# Shaping an antibody against a DUF1971 protein

The target is a DUF1971 domain-containing protein from Alphaproteobacteria: MLNTFPNNLVRYSETSVFNEDTVPEGLQRNHKTKPGVWAKAVVTRGSIDYILEDTPEDVLRVDAGNFALIEPEVPHHVRVTGEVTFQLEFYRAQNT

The starting antibody Fv, with its heavy chain (HC) and light chain (LC) each numbered sequentially: VH: QVQLQESGPGLVKPSQTLSLTCSFSGFSSSNPGDEPGWIRQPSGKGLEWLAHIFSSGDADYNPSLKSRLTISKDTSKNQVSLKITSVTAADTAVYFCAREPPYISGFLDWGQGTLVTVSS VL: DIQMTQSTSSLSASVGDRVTITCRASQDVRFFLSWYQQKPGKAVKLLIYYEDTLNSGVPSRFSGSGSGTDYTLTISSLQQEDFATYFCLQDGYYSSTFGQGTKLEIK

A model of the two together, with the target as the first chain:
Amino acid sequence: MLNTFPNNLVRYSETSVFNEDTVPEGLQRNHKTKPGVWAKAVVTRGSIDYILEDTPEDVLRVDAGNFALIEPEVPHHVRVTGEVTFQLEFYRAQNT
Amino acid sequence: QVQLQESGPGLVKPSQTLSLTCSFSGFSSSNPGDEPGWIRQPSGKGLEWLAHIFSSGDADYNPSLKSRLTISKDTSKNQVSLKITSVTAADTAVYFCAREPPYISGFLDWGQGTLVTVSS
Amino acid sequence: DIQMTQSTSSLSASVGDRVTITCRASQDVRFFLSWYQQKPGKAVKLLIYYEDTLNSGVPSRFSGSGSGTDYTLTISSLQQEDFATYFCLQDGYYSSTFGQGTKLEIK
């Protein structure tokens, strides 16, 4: 686990805004970002659970106004249990 | 329902520029990680990944072809286009577009492919 | 660049056979290994992703195994519709690379 988001990253991609009916099933199953790719799951309404596959008992609840930091290659999934609005932002190093 | 359809010229003369378009529905090119990429297959040979474009307009290219490739998108039309300059007979292939969501490894949905022949 | 090698270019088998198709990476592909089925005139189908996860709608007779550099696609009881060419793919690095393919032919 990194203590800080690297300062040399740029946002190069983002998803549409998801709600509880539109969140892809693939985000709710084990997956990970590719090497060098960071993400933020940014919540603007409701909440998500961010769950690491290596420590599934340690659920991180992310409420509106906050985000989950998704580190490269870390197996995880999102769990949605109620009304929510959130979006993924993707980051990588410039000049790669 | 996700659908992808490639469109191309069929026949191109050597040294010209090959232009291809992928039209898609059931997802949006404004949804990052879901934009179609391009893959080709010469007759009787394996598949070769060519390019992918992201929502920022940033693109990744196959390093061996990078100097000849340009990928672009038109988000209002749900289209992704590929150009290959200075074509030779080695560029004769079936060209596919394929969807690569961020929550799987690889290419989930593929078009049927379009044959492009480079011949004088 | 990562090379993906399918050492067998073609296989002959009969309906009902158990078939294995192998794929070797020149280095660890770090979870990002997938398998595809290609038939003439049809869209390519994703069978297995993340090394061993079966894609939705793919029959359970298909399975993936392996880790690191050595991977196997298994068809437990071959059906008539399974005669096709099979490819592995790595996409755990900046560029994606496919294996050369293994054509599965009727015996």

All structures and binding outcomes here are computational estimates, and none has been measured.

## The light-chain loops and HC CDR2

Step 1. LC R30 rests against target P35 and forms a salt bridge with target E73, while LC Y94 has no stable contact. What do LC R30→Y and LC Y94→H do together?

Result: The variant ranks far worse than the start, which remains the working design. No reliable pose emerges. Losing the charge opposite target E73 may matter, but either replacement could be responsible.

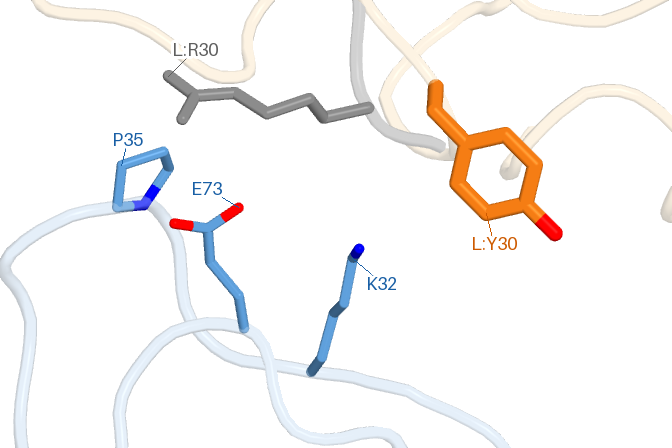
LC R30→Y overlaid on the earlier pose near target K32, P35 and E73, with the old side chain gray, the new one orange and the target blue. In every panel, a dashed line is a polar contact in that particular model; the text follows the consensus of the predictions, so the two can differ.

Step 2. HC S56 lies against target Y12 and hydrogen-bonds to its backbone. How does HC S56→E fare alongside LC Y94→H?

Result: This also ranks far worse, with no trustworthy pose. The histidine common to both steps is a suspect, though it is never tested alone.

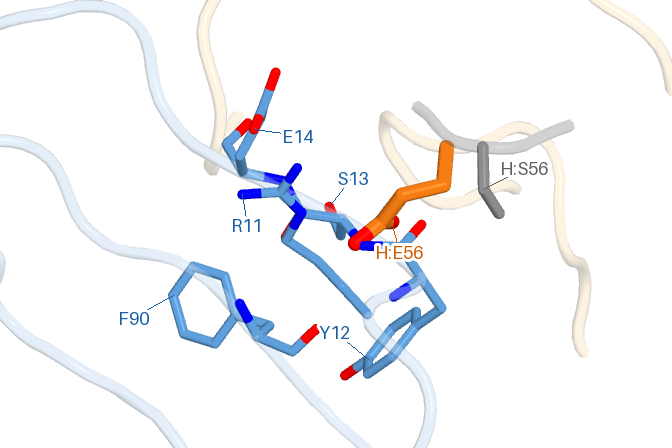
HC S56→E overlaid on the earlier pose near target Y12, S13 and E14.

## HC CDR3 and its surroundings

Step 3. HC G106 makes no lasting contact with the target. Does HC G106→A matter?

Result: It ranks better and enters the working design. Alanine makes no lasting contact either, but HC Y103 now packs against target T15. Being less flexible than glycine, alanine may steady the loop.

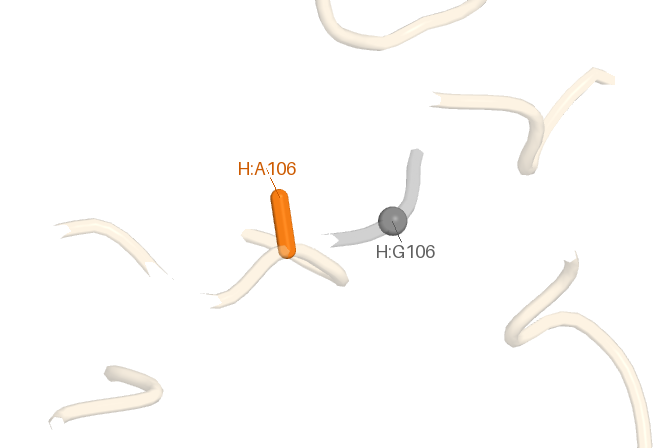
HC G106→A, with no target residue near enough to draw.

Step 4. HC P102 sits against target F90. What follows from HC P102→R?

Result: The design ranks worse, so proline stays. Arginine touches target S13 and F90 but brings its positive charge near target K34, a likely source of repulsion. HC E100 loses its salt bridge to that lysine, while LC Y50 gains a hydrogen bond to target H31.

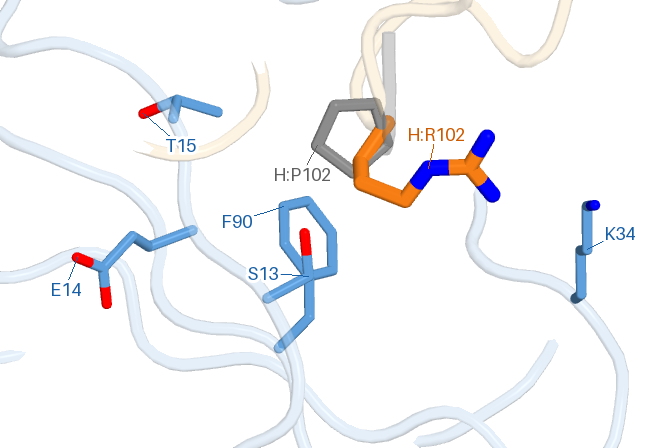
HC P102→R beside target S13, K34 and F90.

Step 5. What about HC P102→V at that same contact with target F90, together with LC R30→K opposite target P35 and E73?

Result: The pair ranks better, and both are kept. Valine holds the contact with target F90, while the new lysine only grazes target K32 and E73. An uncharged, nonpolar side chain plausibly suits the aromatic ring, although the credit cannot be divided. The HC E100 salt bridge disappears here too, so its loss alone is unlikely to explain step 4.

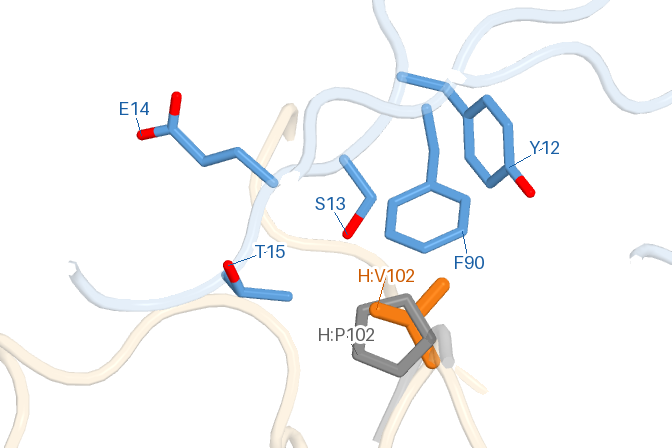
HC P102→V beside target S13 and F90.

## Around target R92 and P35

Step 6. HC A59 only brushes target R92, as LC Y93 does target K34. How do acids fare near these basic residues, with HC A59→D and LC Y93→E?

Result: They rank worse and are dropped. HC D59 merely skims target R92, and LC E93 skims target P35. Neither forms a salt bridge, so the charges may give up some hydration for little return.

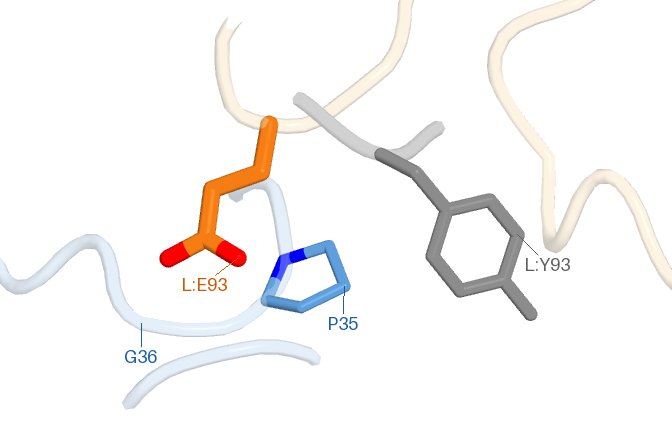
LC Y93→E near target P35 and G36.

Step 7. HC D60 forms a salt bridge with target R92. What happens with HC D60→Y?

Result: It ranks far worse, and aspartate stays. Tyrosine packs against target R92 and hydrogen-bonds to it, which apparently cannot replace the charge pair. The effect spreads: HC P32 loses contact with target T15 and its backbone bond to target S16, and HC F54 leaves target S13.

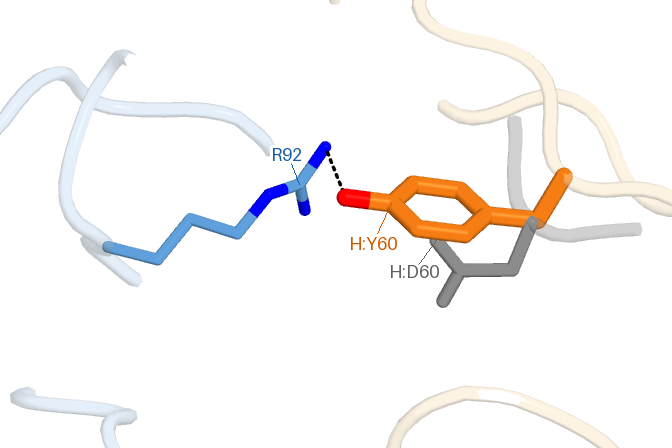
HC D60→Y beside target R92.

Step 8. LC G92 scarcely reaches target K34 and P35. What does adding a side chain through LC G92→V do?

Result: Valine ranks better and is carried forward. It settles against target P35, probably filling space beside that nonpolar ring. Elsewhere, HC D60 hydrogen-bonds to target N95, and LC Y94 meets target N95 and bonds to the backbone of target A93.

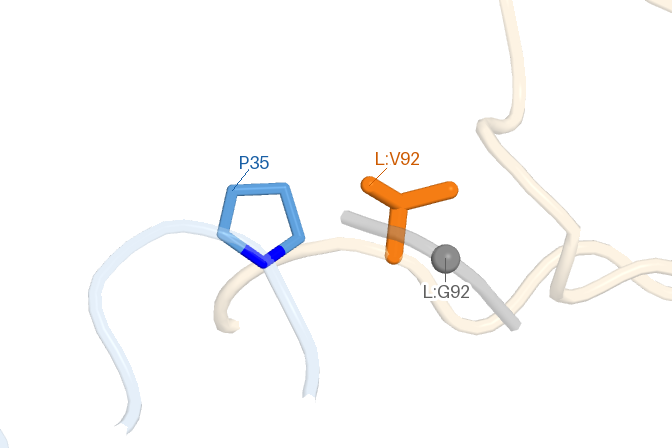
LC G92→V beside target P35.

## HC CDR3 near target K34 and G26

Step 9. HC S105 lightly touches target K34. How does HC S105→D compare?

Result: The ranking is about the same, and serine stays. Aspartate forms a salt bridge with target K34, but HC S55 loses a hydrogen bond to target S13 and HC Y103 leaves target L27. Gain and losses may cancel.

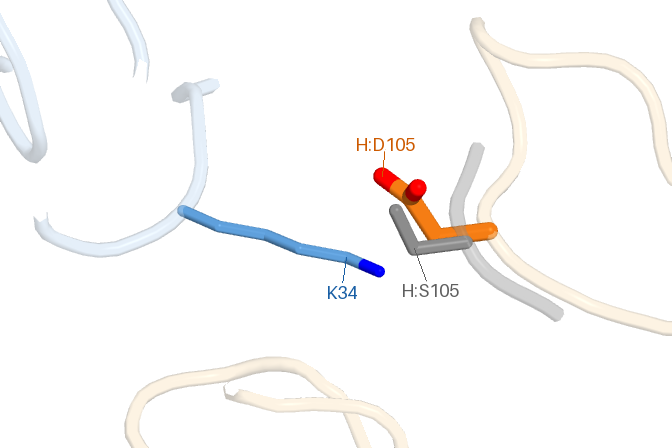
HC S105→D beside target K34.

Step 10. HC I104 just grazes target G26. What comes of the smaller, more polar HC I104→T?

Result: It ranks roughly level and is not kept. Threonine has no stable contact, suggesting this position contributes little. HC Y103 picks up target T15, while HC S55 loses its bond to target S13.

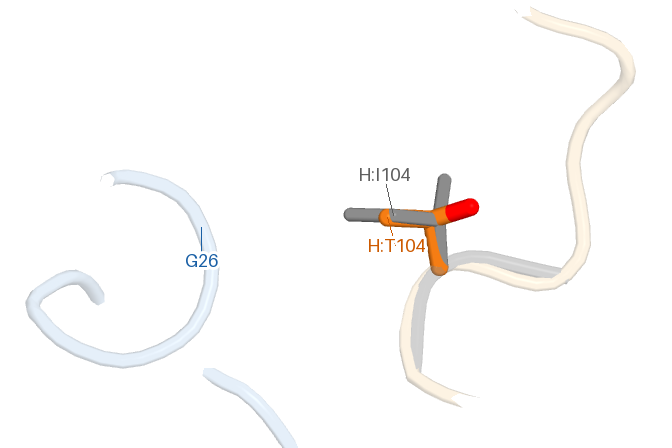
HC I104→T near target G26.

## HC CDR2 along the target's Y12 strand

Step 11. HC D58 also pairs with target R92. What if HC D58→I removes this charge?

Result: The rank hardly moves, and the working design is unchanged. Isoleucine leans on target Y12, which may compensate for the missing salt bridge, though HC D60 also loses its bond to target N95.

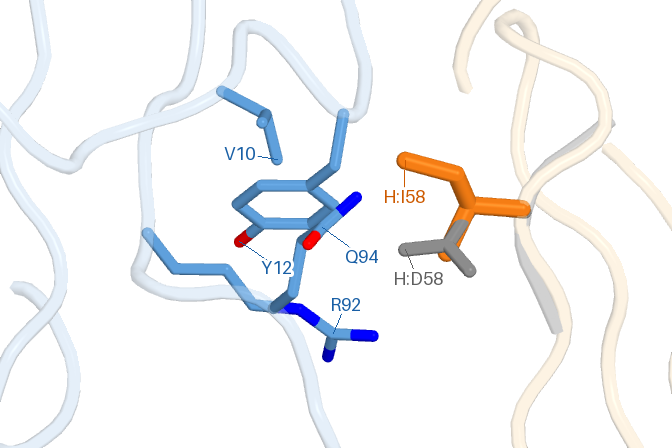
HC D58→I near target Y12 and R92.

Step 12. HC S56 bonds to the backbone of target Y12, and LC F31 lies against target H31 and K32. Where do HC S56→V and LC F31→Q leave the design?

Result: It ranks about where it was, and neither is adopted. Valine touches target Y12 without the hydrogen bonds, and glutamine only brushes target K32. New contacts from LC K30 and LC Y50 to target K32 may offset these losses.

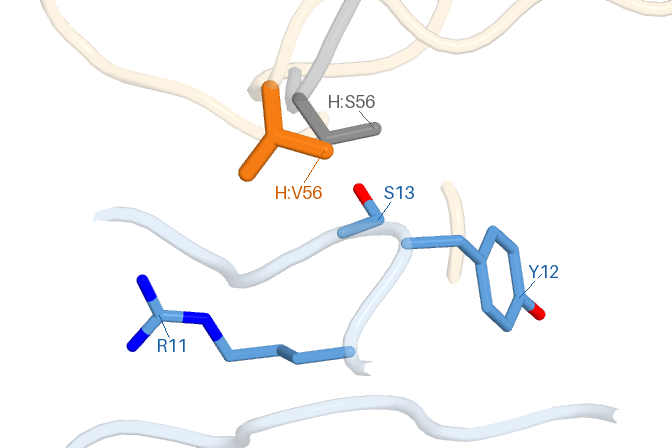
HC S56→V beside target R11, Y12 and S13.

Step 13. HC F54 packs against target Y12 and S13. Does the added hydroxyl of HC F54→Y make a difference?

Result: The two rank alike, so phenylalanine stays. Tyrosine keeps both contacts, suggesting the ring is what counts. LC Y94 loses its contacts with target A93 and N95 at no evident cost.

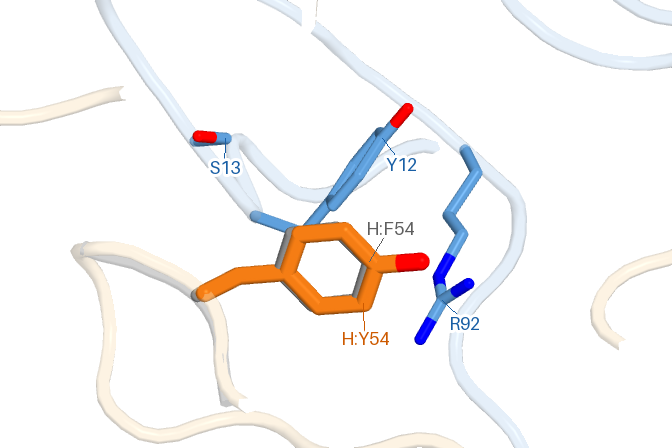
HC F54→Y near target Y12, S13 and R92.

## The target loop from R29 to V37

Step 14. LC T53 barely meets target R29. LC Y94 rests on target R92 and N95 and bonds to the backbone of target A93. What do LC T53→R and LC Y94→F bring?

Result: Together they rank better and join the working design. Arginine lies against target R29 despite their like charges and hydrogen-bonds to the backbone of target N30. Phenylalanine nestles among target Y12, K34, V37 and R92, perhaps more easily buried without a hydroxyl. Either replacement could drive the gain.

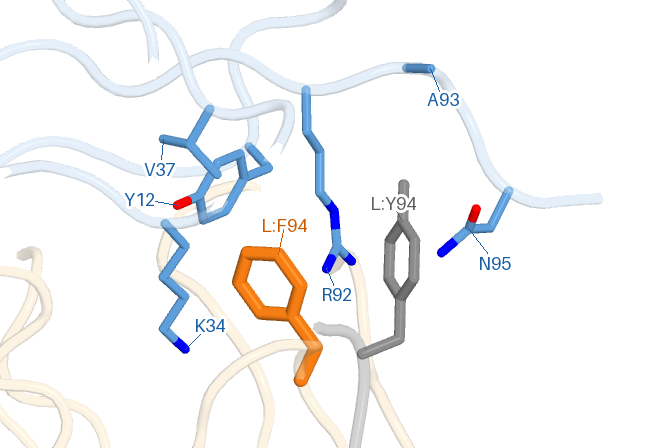
LC Y94→F among target Y12, K34, V37 and R92.

Step 15. HC S105 grazes target K34, and LC V92 sits on target P35. How do the larger HC S105→F and LC V92→I fare?

Result: With the ranking essentially unchanged, neither is kept. Phenylalanine packs against target K34 and isoleucine against target P35. Other packing contacts appear and vanish across both chains, so the extra bulk seems only to redistribute the fit.

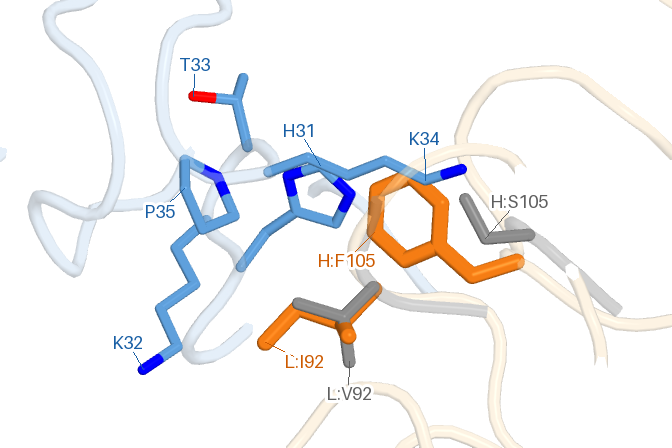
HC S105→F and LC V92→I around target K34 and P35.

## HC CDR1 and CDR2

Step 16. HC N31 touches target S16, and HC D58 pairs with target R92. What is the effect of HC N31→F with HC D58→I?

Result: The variant ranks about even and is set aside. Phenylalanine finds no steady partner, and isoleucine again meets target Y12. HC S56 loses its backbone-to-backbone bond with target Y12, and HC V102 leaves target S13. The contacts do not explain why these losses cost so little.

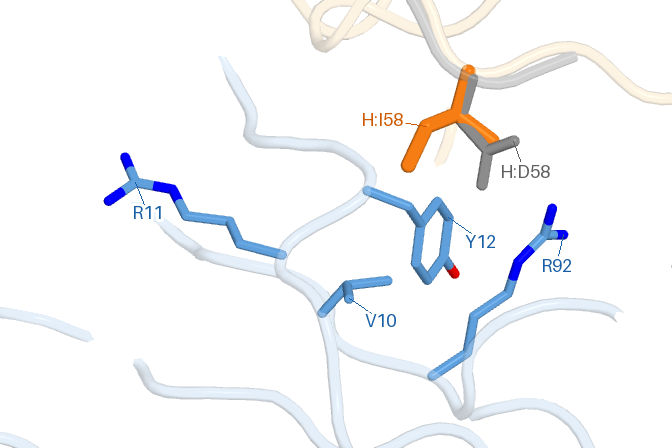
HC D58→I near target V10, Y12 and R92.

Step 17. HC P32 lies along target E14, T15 and S16, sharing a backbone bond with the last. HC F54 covers target Y12 and S13. What changes with HC P32→S and HC F54→Y?

Result: The rank is much the same, and the working design stands. Serine gives up the packing but keeps the backbone bond, which may matter more, and tyrosine preserves the ring's contacts. HC Y103 gains target T15 as LC K30 leaves target P35.

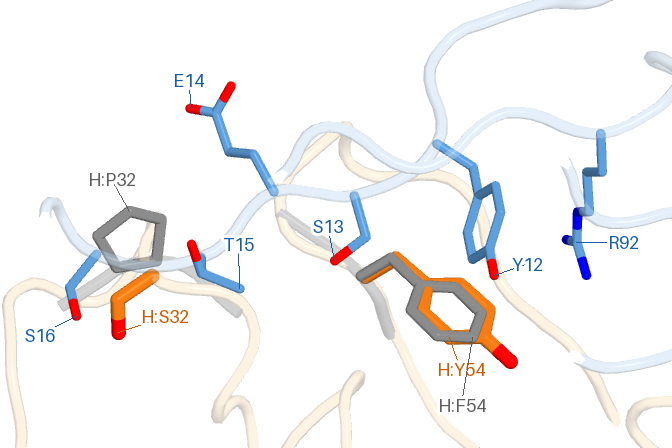
HC P32→S and HC F54→Y along target Y12 to S16.

## Both CDR3 loops at target K34 and P35

Step 18. HC S105 still skims target K34, and LC V92 rests on target P35. What if both become charged, through HC S105→R and LC V92→E?

Result: This ranks far worse and is discarded. Arginine presses against the positive target K34, and glutamate against the nonpolar target P35. Backbone bonds from HC P32, G33 and S56 to target S16, E14 and Y12 are lost. Since larger uncharged residues are tolerated at both positions, charge is the likelier cause, though neither replacement is isolated.

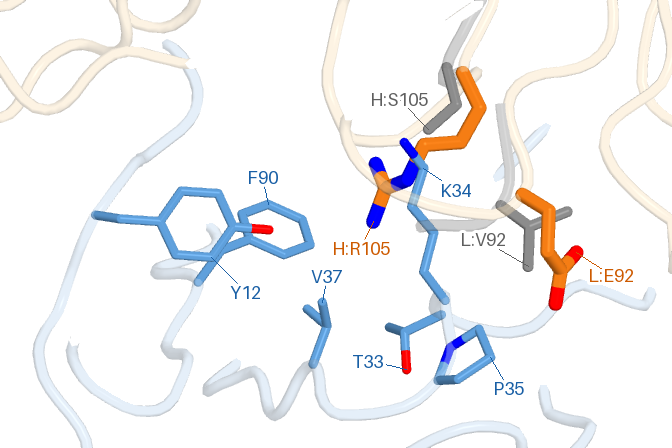
HC S105→R and LC V92→E near target K34, P35 and V37.

## The whole interface

The best design comes from step 14 and ranks far better than the start. It carries HC P102→V and G106→A, plus LC R30→K, T53→R, G92→V and Y94→F.

Its sequence is: VH: QVQLQESGPGLVKPSQTLSLTCSFSGFSSSNPGDEPGWIRQPSGKGLEWLAHIFSSGDADYNPSLKSRLTISKDTSKNQVSLKITSVTAADTAVYFCAREPVYISAFLDWGQGTLVTVSS VL: DIQMTQSTSSLSASVGDRVTITCRASQDVKFFLSWYQQKPGKAVKLLIYYEDRLNSGVPSRFSGSGSGTDYTLTISSLQQEDFATYFCLQDVYFSSTFGQGTKLEIK

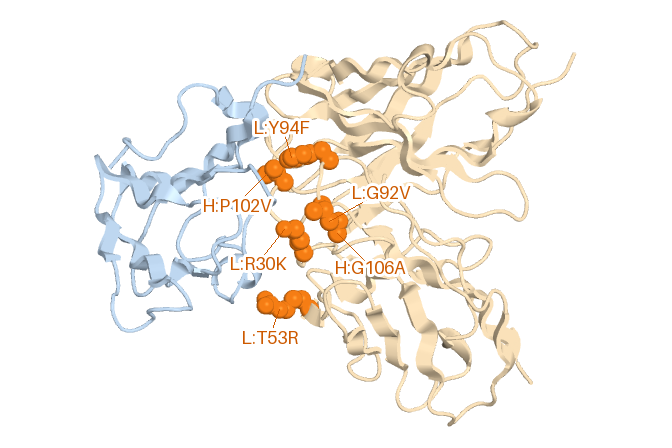
The final complex, with the target pale blue, the binder pale orange and side chains that differ from the start as orange spheres.

The predictions favor a heavy chain that follows the target backbone from Y12 to S16, with hydrogen bonds from HC P32, G33, S55 and S56 and an aromatic ring at HC 54. They favor an acid at HC 60 facing target R92, whereas the acid at HC 58 is replaceable. LC D91 pairs with target K34 and LC K30 with target E73, though neither pairing is tested alone.

Around these polar contacts, the better-ranked designs use nonpolar residues: valine at LC 92 against target P35, and alanine at HC 106 within its loop. Valine at HC 102, phenylalanine at LC 94 and the basic residues at LC 30 and LC 53 are supported only as members of pairs.

The predictions argue against trading HC D60 for tyrosine or placing arginine in HC CDR3 beside target K34. With less certainty, they also disfavor histidine at LC 94 and acids beside target P35.